The target is a HicB-like antitoxin domain-containing protein from Cyanobacteriota: MTQTKYQMLIQWSDSDCCYVVSLPDFPELRQPCTDGETYEEAARHGHELIESLILWYGQEGKPLPHPQTLQPV

The starting binder is a nanobody (VHH): DVQLVESGGGLVQPGGSLRLSCAASGFTSPIGIMGWFRQAPGKEREFIGSILIQDGETFYAVSEKGRFTISRDNSKNTLYLQMNSLRPEDTAVYYCAALDYGFSGVKEYWGQGTLVTVSS

In silico complex, binder last:
């Protein structure tokens, strides 16, 4: 399977006292989408969500968004 | 644990209307996405439409535009499918599904289905 290339943004939330994860390539989702108590947990949850969205979009027949990747200058 | 229970199926005349319900229970965090699917005898399961639970934004299969409407009850974890102008081709088992994001990870859930028969 092709490795996913979607972005994750991990930020500390003072109000929730945890790290929250946003998925910029999925703007239709309410951001932030998930969270974790550590950077590592937040990244894992974000990756799991990306994988599940790919499967769910496949069931809908909905095209996946194009991932925004860092381009050469 | 998490359950999705569909109801409201039955026999209806062509041209009629029917509203299906999907009661969601056992979720420990807000459900992310819910949707309706159907499967007619001898056919593959077909997507009908979905809703982003947090803001109510809906997405429908092109073939179902204009006849079917998805809505939710904000005070309950209940999803509805309003079906109008029903045809014999709409005869199928209708399924509710959910994609849940929670502290236990991400998981997809399915109901057992409710039968809709459109016949005179």
């Amino acid at each position: 399977m092709t490795q996913t290339k979607y972005q994750m943004l991990i930020q500390w939330s003072d109000s929730d006292c945890c790290y929250v994860v946003s998925l910029p390539d999925f703007p239709e989702l309410r951001q932030p989408c998930t969270d974790g108590e550590t950077y590592e947990e937040a990244a894992r949850h974000g990756h799991e969500l990306i994988e599940s969205l790919i499967l769910w979009y496949g069931q809908e027949g909905k095209p996946l968004p194009h991932p925004q990747t860092l381009q050469p200058v | 644990d998490v359950q999705l229970v569909e109801s409201g199926g039955g026999l209806v005349q062509p041209g009629g209307s029917l509203r299906l319900s999907c009661a969601a229970s056992g979720f420990t965090s807000p459900i992310g996405i819910m949707g309706w699917f159907r499967q007619a005898p001898g056919k593959e399961r077909e997507f009908i439409g979905s809703i982003l639970i947090q803001d109510g934004e809906t997405f429908y299969a092109v073939s179902e535009k204009g006849r079917f409407t998805i809505s939710r009850d904000n005070s309950k974890n209940t999803l509805y499918l309003q079906m109008n102008s029903l045809r014999p081709e709409d005869t199928a088992v209708y399924y509710c599904a959910a994609l849940d994001y929670g502290f236990s990870g991400v998981k997809e859930y399915w109901g057992q289905g409710t039968l809709v028969t459109v016949s005179s």

On the target, the site combines a helical face, bearing Leu49, Leu53, Trp56, Gln59 and Glu60, with a loop and strand running from Glu28 through Arg30 to Asp35. The starting nanobody has no reliably modelled position against it. All structures and binding outcomes here are predictions, with no affinity measurements behind them.

Each variant is compared with the baseline, the best design so far. Swaps are always in the nanobody, and numbering is sequential along each chain rather than by an antibody scheme.

## Variant 1: E108D

E108D, in CDR3, is predicted to leave binding about the same. The swap keeps the negative charge and shortens the side chain by one methylene. Neither version docks convincingly, so their contacts cannot be compared, and Glu108 stays.

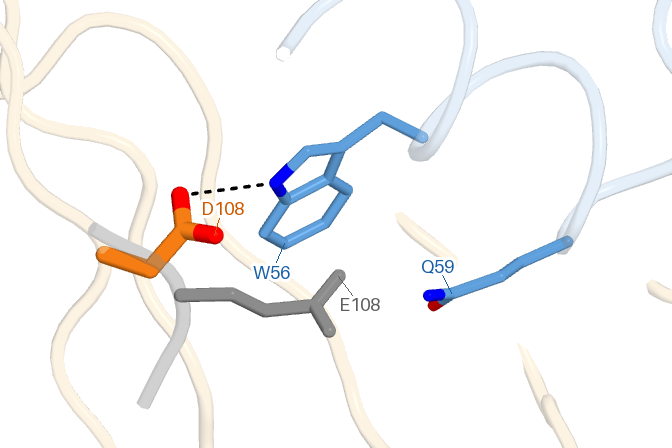
E108D is shown with target Trp56 and Gln59, with the old side chain gray, the new one orange and target residues blue. Dashes in these pictures mark polar contacts in a single prediction; some don't hold up in repeat predictions, and the text doesn't count them.

## Variant 2: Q54P/K107R

Q54P/K107R is predicted to improve binding greatly. The nanobody now takes a defined position, with CDR2 Pro54 resting against target Arg30, while CDR3 Arg107 has no lasting partner on the target. Proline restricts the backbone and may help shape CDR2 for binding, although the effects of the two swaps cannot be separated. Both enter the baseline.

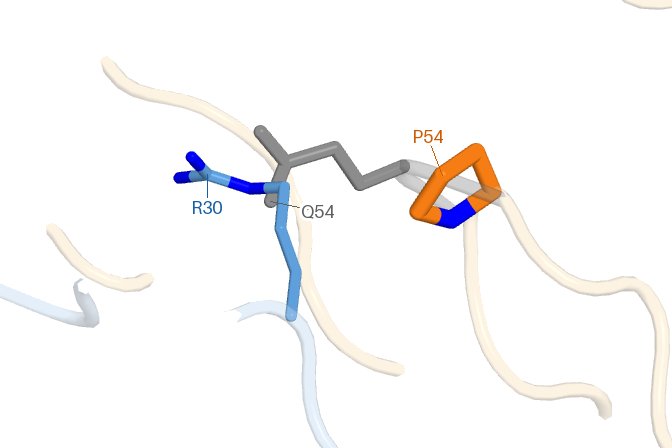
Q54P is shown with target Arg30.

## Variant 3: I33K

With I33K in CDR1, predicted affinity is lower. Like isoleucine, the lysine lies against target Trp56. It adds a salt bridge to target Glu60, but also brings its positive charge near target Lys62. Elsewhere, binder Arg45 and Glu108 lose their hydrogen bonds to target Gln59, and Glu108 bonds to Trp56 instead. Repulsion and rearrangement plausibly outweigh the new ion pair, and Ile33 is kept.

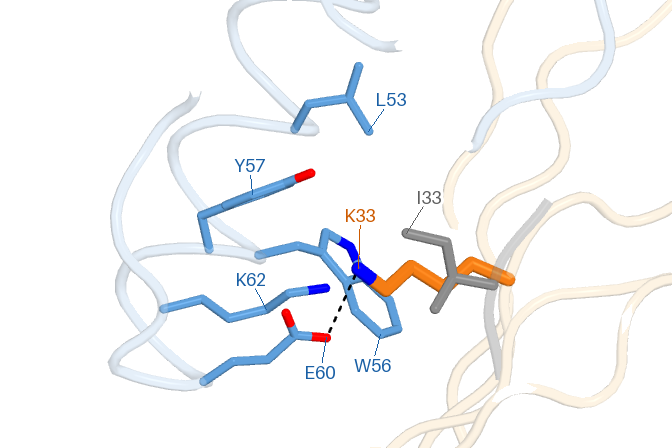
I33K appears with target Trp56, Glu60 and Lys62.

## Variant 4: F59E/F103T

F59E/F103T is predicted to be severely damaging. In the baseline, CDR2 Phe59 lies against target Glu60 and Lys62, and CDR3 Phe103 against target Asp35. The variant has no dependable binding geometry. Removing both rings sacrifices packing surface, and the new glutamate may repel Glu60, but neither swap can be blamed alone. The pair is dropped.

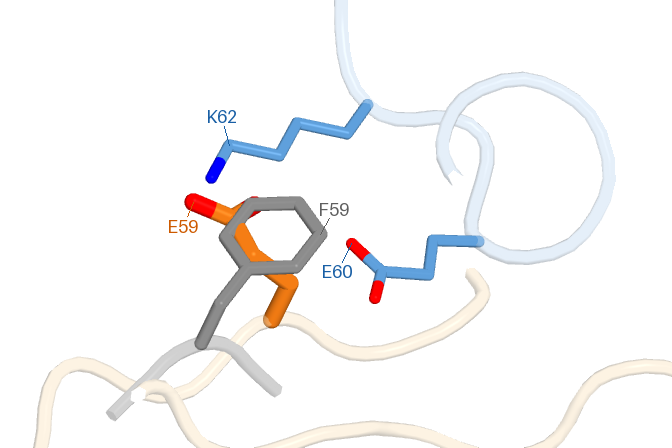
F59E is drawn with target Glu60 and Lys62.

## Variant 5: I33M/F103R

I33M/F103R is predicted to impair binding. Binder Met33 reaches target Leu53 as well as Trp56, and Arg103 takes over the phenylalanine's contact with target Asp35. The hydrogen bond from binder Arg45 to target Gln59 disappears, but the contacts at the swapped positions do not explain the decline. The baseline stands.

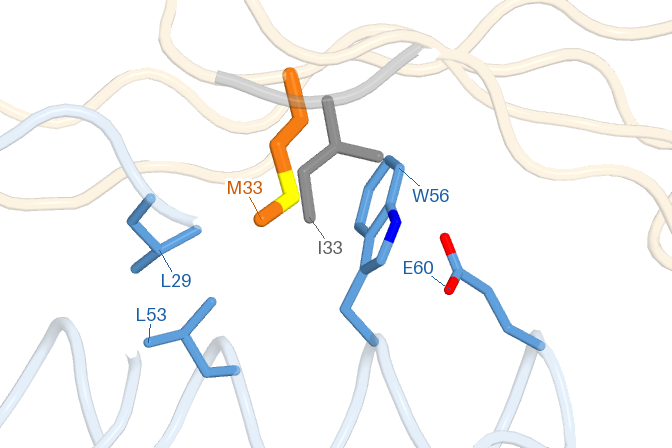
I33M is shown with target Leu29, Leu53, Trp56 and Glu60.

## Variant 6: R107D

Predicted affinity is lower after the charge reversal R107D. Whereas the arginine has no steady contact, the aspartate touches and hydrogen-bonds to target Ser52. Binder Arg45, however, again loses its bond to target Gln59. One possible cost is an added negative charge near target Glu48, a helical turn from Ser52. Arg107 remains.

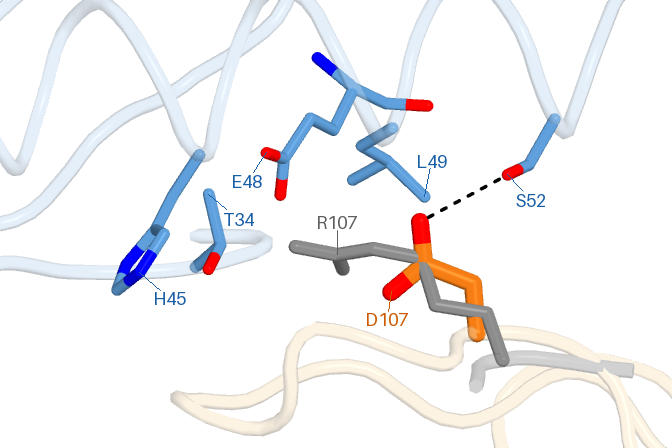
R107D appears with target His45, Glu48, Leu49 and Ser52.

## Variant 7: P30S/F103R

P30S/F103R is predicted to be advantageous. Side-chain packing actually thins: CDR1 Ser30 only grazes target Arg30, which the proline leans on, and binder Arg103 merely brushes target Asp35 and His45. However, binder Ile31 and Tyr101 gain backbone hydrogen bonds with target Arg30, perhaps because removing proline lets CDR1 adjust. The contrast with I33M/F103R shows that the accompanying swap matters, without establishing what Arg103 contributes alone. Both swaps join the baseline.

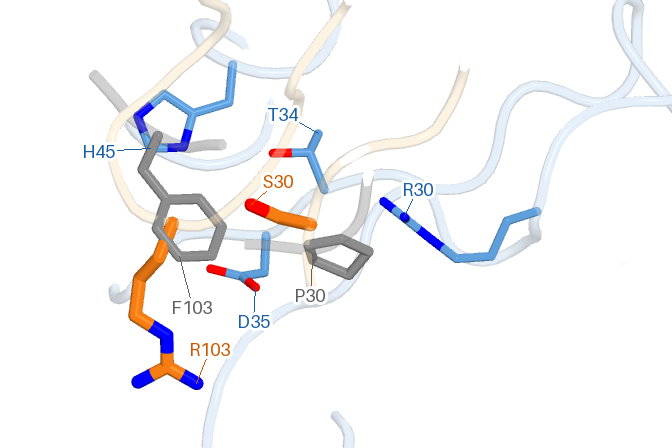
P30S/F103R is drawn with target Arg30, Thr34, Asp35 and His45.

## Variant 8: Y101F

Y101F, which removes a hydroxyl from CDR3, is predicted to improve binding. The tyrosine contacts target Arg30, Cys33 and Leu49, and the phenylalanine adds Leu29 and Leu53 to these. Its backbone hydrogen bond moves from target Arg30 to Thr34, while binder Ser29 gains one with Arg30. This leucine-rich patch probably suits a nonpolar ring because burying a hydroxyl costs its interactions with water. Phe101 is carried forward.

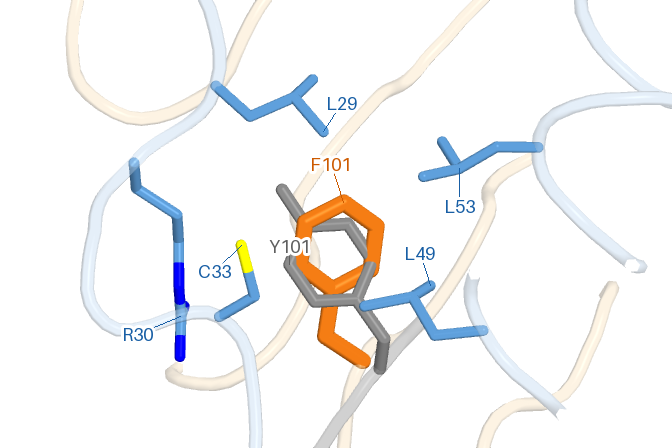
Y101F is shown with target Leu29, Arg30, Cys33, Leu49 and Leu53.

## Variant 9: S50Y

With S50Y in CDR2, predicted affinity is much lower. The serine's hydrogen bond to target Glu60 gives way to ring contacts with target Trp56, Tyr57 and Lys62. Despite some gains elsewhere, binder Phe59 leaves Glu60, Ser29 loses its bond to target Arg30, and Arg103 loses the salt bridge it makes to target Asp35 in the baseline. Such scattered losses suggest that the bulky ring shifts the whole nanobody. Ser50 stays.

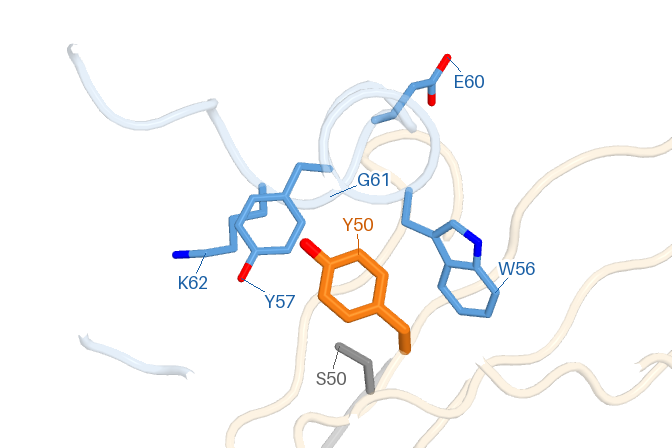
S50Y appears with target Trp56, Tyr57, Glu60 and Lys62.

## Variant 10: I33M/I53V

I33M/I53V is predicted to impair binding sharply. Binder Ile33 spans target Leu29 and Trp56, whereas methionine holds only Trp56. In CDR2, residue 53 skims target Arg30 in either form. Binder Phe37, Arg103 and Val106 also lose packing against target Trp56, Asp35 and Ser52, respectively. Met33 has now appeared in two unfavorable pairs, which casts suspicion on it without isolating its effect. Neither swap is kept.

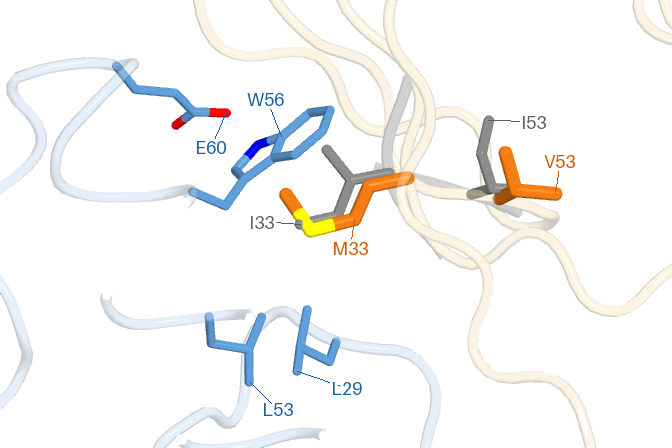
I33M/I53V is drawn with target Leu29, Leu53, Trp56 and Glu60.

## Variant 11: F59I/E108P

Predicted affinity is far lower for F59I/E108P. Binder Ile59 scarcely reaches target Glu60 and Lys62. Pro108 retains contact with target Trp56 and adds Leu55, but cannot reproduce the glutamate's hydrogen bond to target Gln59, and it may also distort CDR3. New interactions, including a salt bridge from binder Asp55 to target Arg30, apparently fail to compensate. The baseline is unchanged.

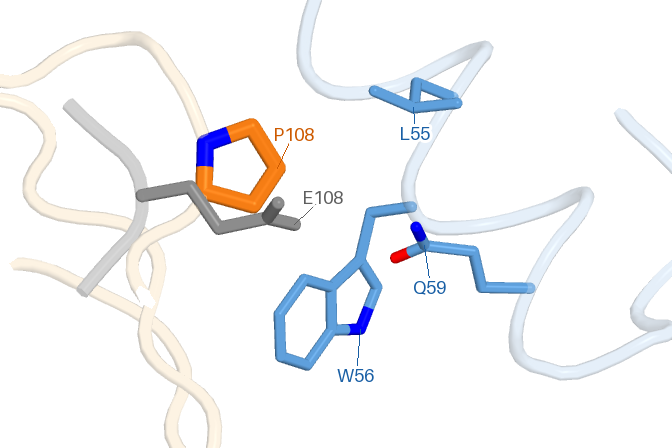
E108P is shown with target Leu55, Trp56 and Gln59.

## Variant 12: I33H

The single swap I33H is predicted to be highly damaging. With histidine replacing the isoleucine that meets target Leu29 and Trp56, the nanobody can no longer be placed reliably. A flat, polar ring seems a poor substitute. Together with the lysine and methionine variants, this suggests a preference for a compact, branched hydrocarbon, and Ile33 is retained.

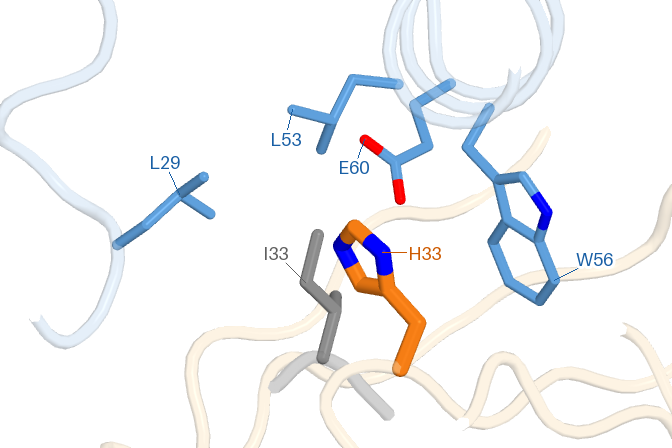
I33H appears with target Leu29, Leu53, Trp56 and Glu60.

## Variant 13: F59V/G105N

F59V/G105N is predicted to be tolerated, with essentially no change in binding. Binder Val59 keeps only a glancing contact with target Glu60, and CDR3 Asn105 gives up the glycine's faint contacts with target His45 and Glu48. Binder Val106 leaves the helix, while Arg107 gains a salt bridge to Glu48 and Arg103 settles against His45. These changes may offset one another, and in this combination the ring at position 59 is dispensable. With no clear gain, the baseline stands.

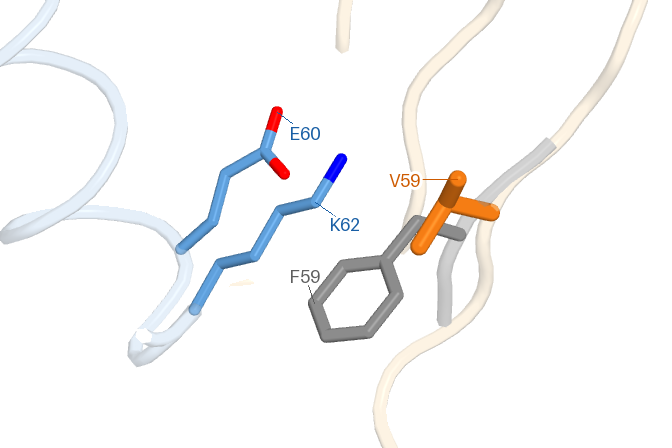
F59V is drawn with target Glu60 and Lys62.

## Variant 14: S30D

S30D leaves predicted affinity about level. Although the serine lies just within reach of target Arg30, the aspartate forms no stable contact with the target. Instead, binder Asp55 pairs with that arginine and Ile31 leans against it, while Ser29 and Phe101 lose their backbone hydrogen bonds to the target. Placing an acid near a base does not guarantee a salt bridge between them. Ser30 stays.

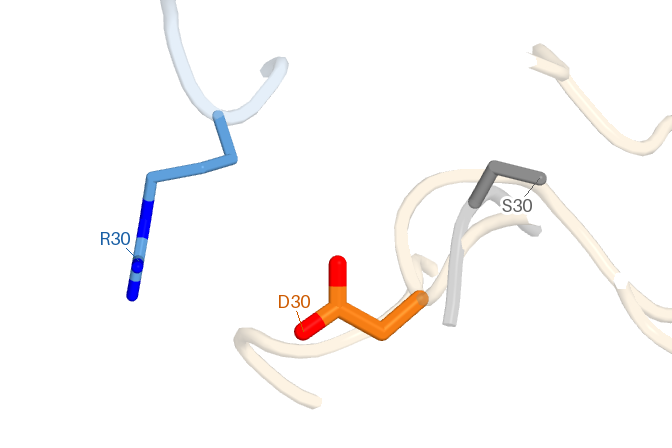
S30D is shown with target Arg30.

## Variant 15: R103I/S104D

In CDR3, R103I/S104D is predicted to impair binding. The arginine's packing and salt bridge with target Asp35 are lost, as is the serine's light touch on target His45, and neither replacement finds a steady partner. The loop also becomes more negative near an acidic residue, which may add to the cost. Both swaps are set aside.

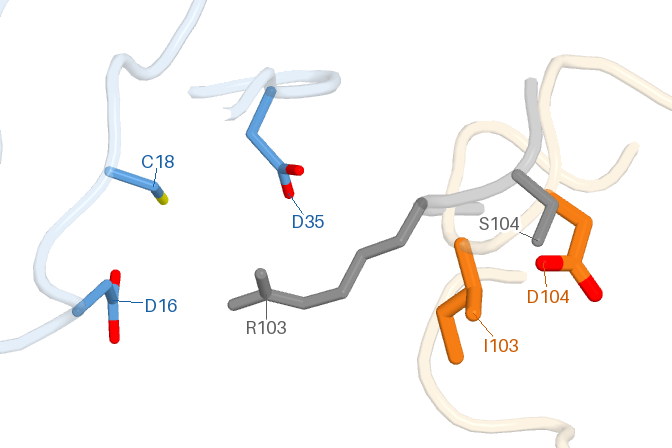
R103I/S104D appears with target Asp16, Cys18 and Asp35.

## Variant 16: I31M/L99F

I31M/L99F gives a much lower predicted affinity. Locally, both residues gain contact: CDR1 Met31 lies more fully against target Arg30, and CDR3 Phe99 adds target Ser52 to the leucine's partners, Leu53 and Trp56. Yet binder Phe101 loses contact with target Arg30 and Cys33, and Ser29 loses its backbone bond. The new side chains may crowd their neighbors out of better positions, and neither is adopted.

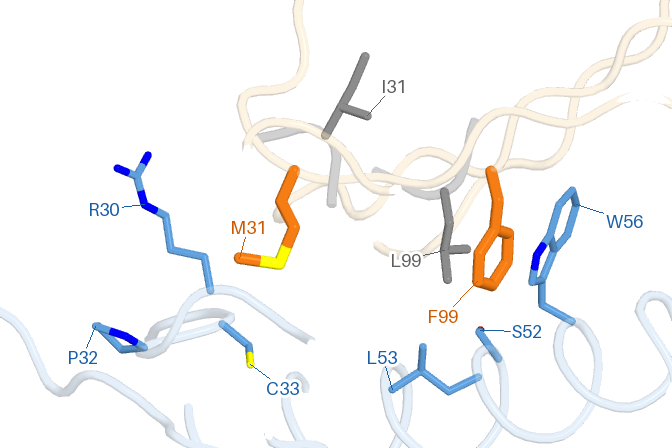
I31M/L99F is drawn with target Arg30, Cys33, Ser52, Leu53 and Trp56.

## Variant 17: S50T/I53L

S50T/I53L, in CDR2, is predicted to be strongly damaging. Thr50 preserves the hydrogen bond to target Glu60 and adds packing against it and Trp56, while binder Leu53, like the isoleucine, hardly meets target Arg30. Binder Ser30 gains a backbone bond to that arginine, and Val106 parts from target Ser52. These modest changes do not explain so large a decline. The baseline is kept.

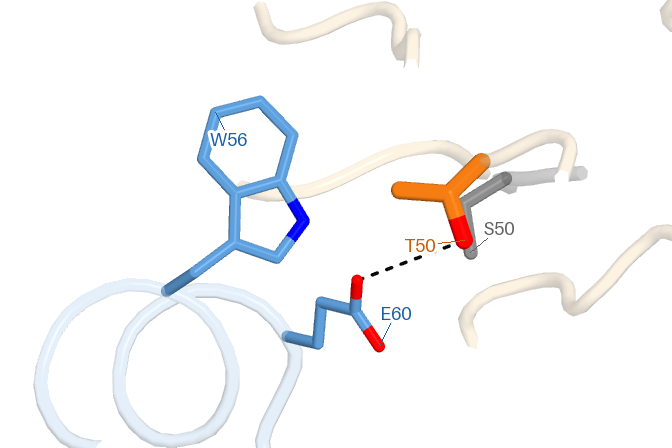
S50T is shown with target Trp56 and Glu60.

## Variant 18: F101R

F101R is predicted to impair binding severely. The phenylalanine sits among target Leu29, Arg30, Cys33, Leu49 and Leu53, whereas the arginine variant has no well-defined placement. Occupying the same spot would put a positive charge among leucines and beside target Arg30, a likely reason for the loss. Phe101 remains.

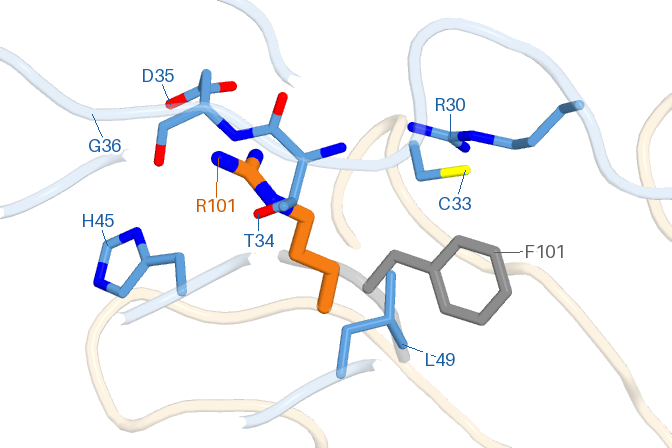
F101R, laid onto the baseline's pose, appears with target Arg30, Cys33, Thr34 and Leu49.

## What the target favors

The best design is variant 8, which carries P30S/Q54P/Y101F/F103R/K107R and has a confidently modelled interface and far higher predicted affinity than the start: DVQLVESGGGLVQPGGSLRLSCAASGFTSSIGIMGWFRQAPGKEREFIGSILIPDGETFYAVSEKGRFTISRDNSKNTLYLQMNSLRPEDTAVYYCAALDFGRSGVREYWGQGTLVTVSS

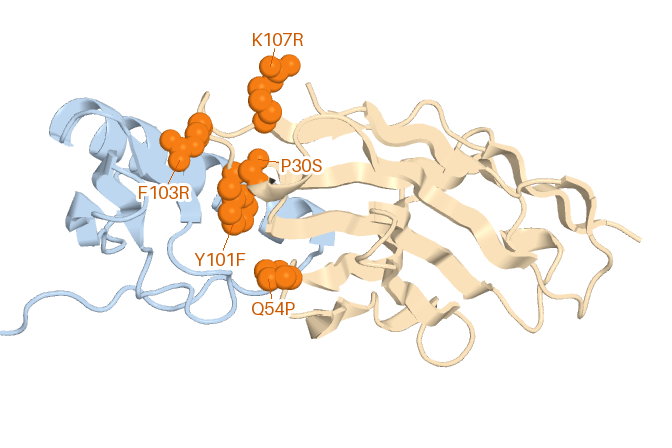
The final complex shows the target in pale blue and the binder in pale orange, with side chains that differ from the start as orange spheres.

The predictions favor a closely fitted hydrophobic center. Binder position 101 does best with a nonpolar aromatic ring against target Leu29, Cys33, Leu49 and Leu53. Target Trp56 is met by the binder's aliphatic Ile33, Ala97 and Leu99 and framework Phe37, while Val106 lies further along the target helix.

Around this center, the favored binder has a small hydrogen-bonding Ser50 for target Glu60, a polar Glu108 for target Gln59 and a positive Arg103 for target Asp35. It engages target Arg30 through Pro54 packing and a Ser29 backbone hydrogen bond. Several of these preferences rest on paired swaps and are less certain. Binder position 30 accepts serine or aspartate, and positions 59 and 105 tolerate at least one joint change.

The predictions argue against charged or polar side chains at binder positions 33 and 101, a bulky ring at 50 and an acid at 107. Across the series, they tend to favor preserving the fit of the whole interface over adding a local contact at its expense.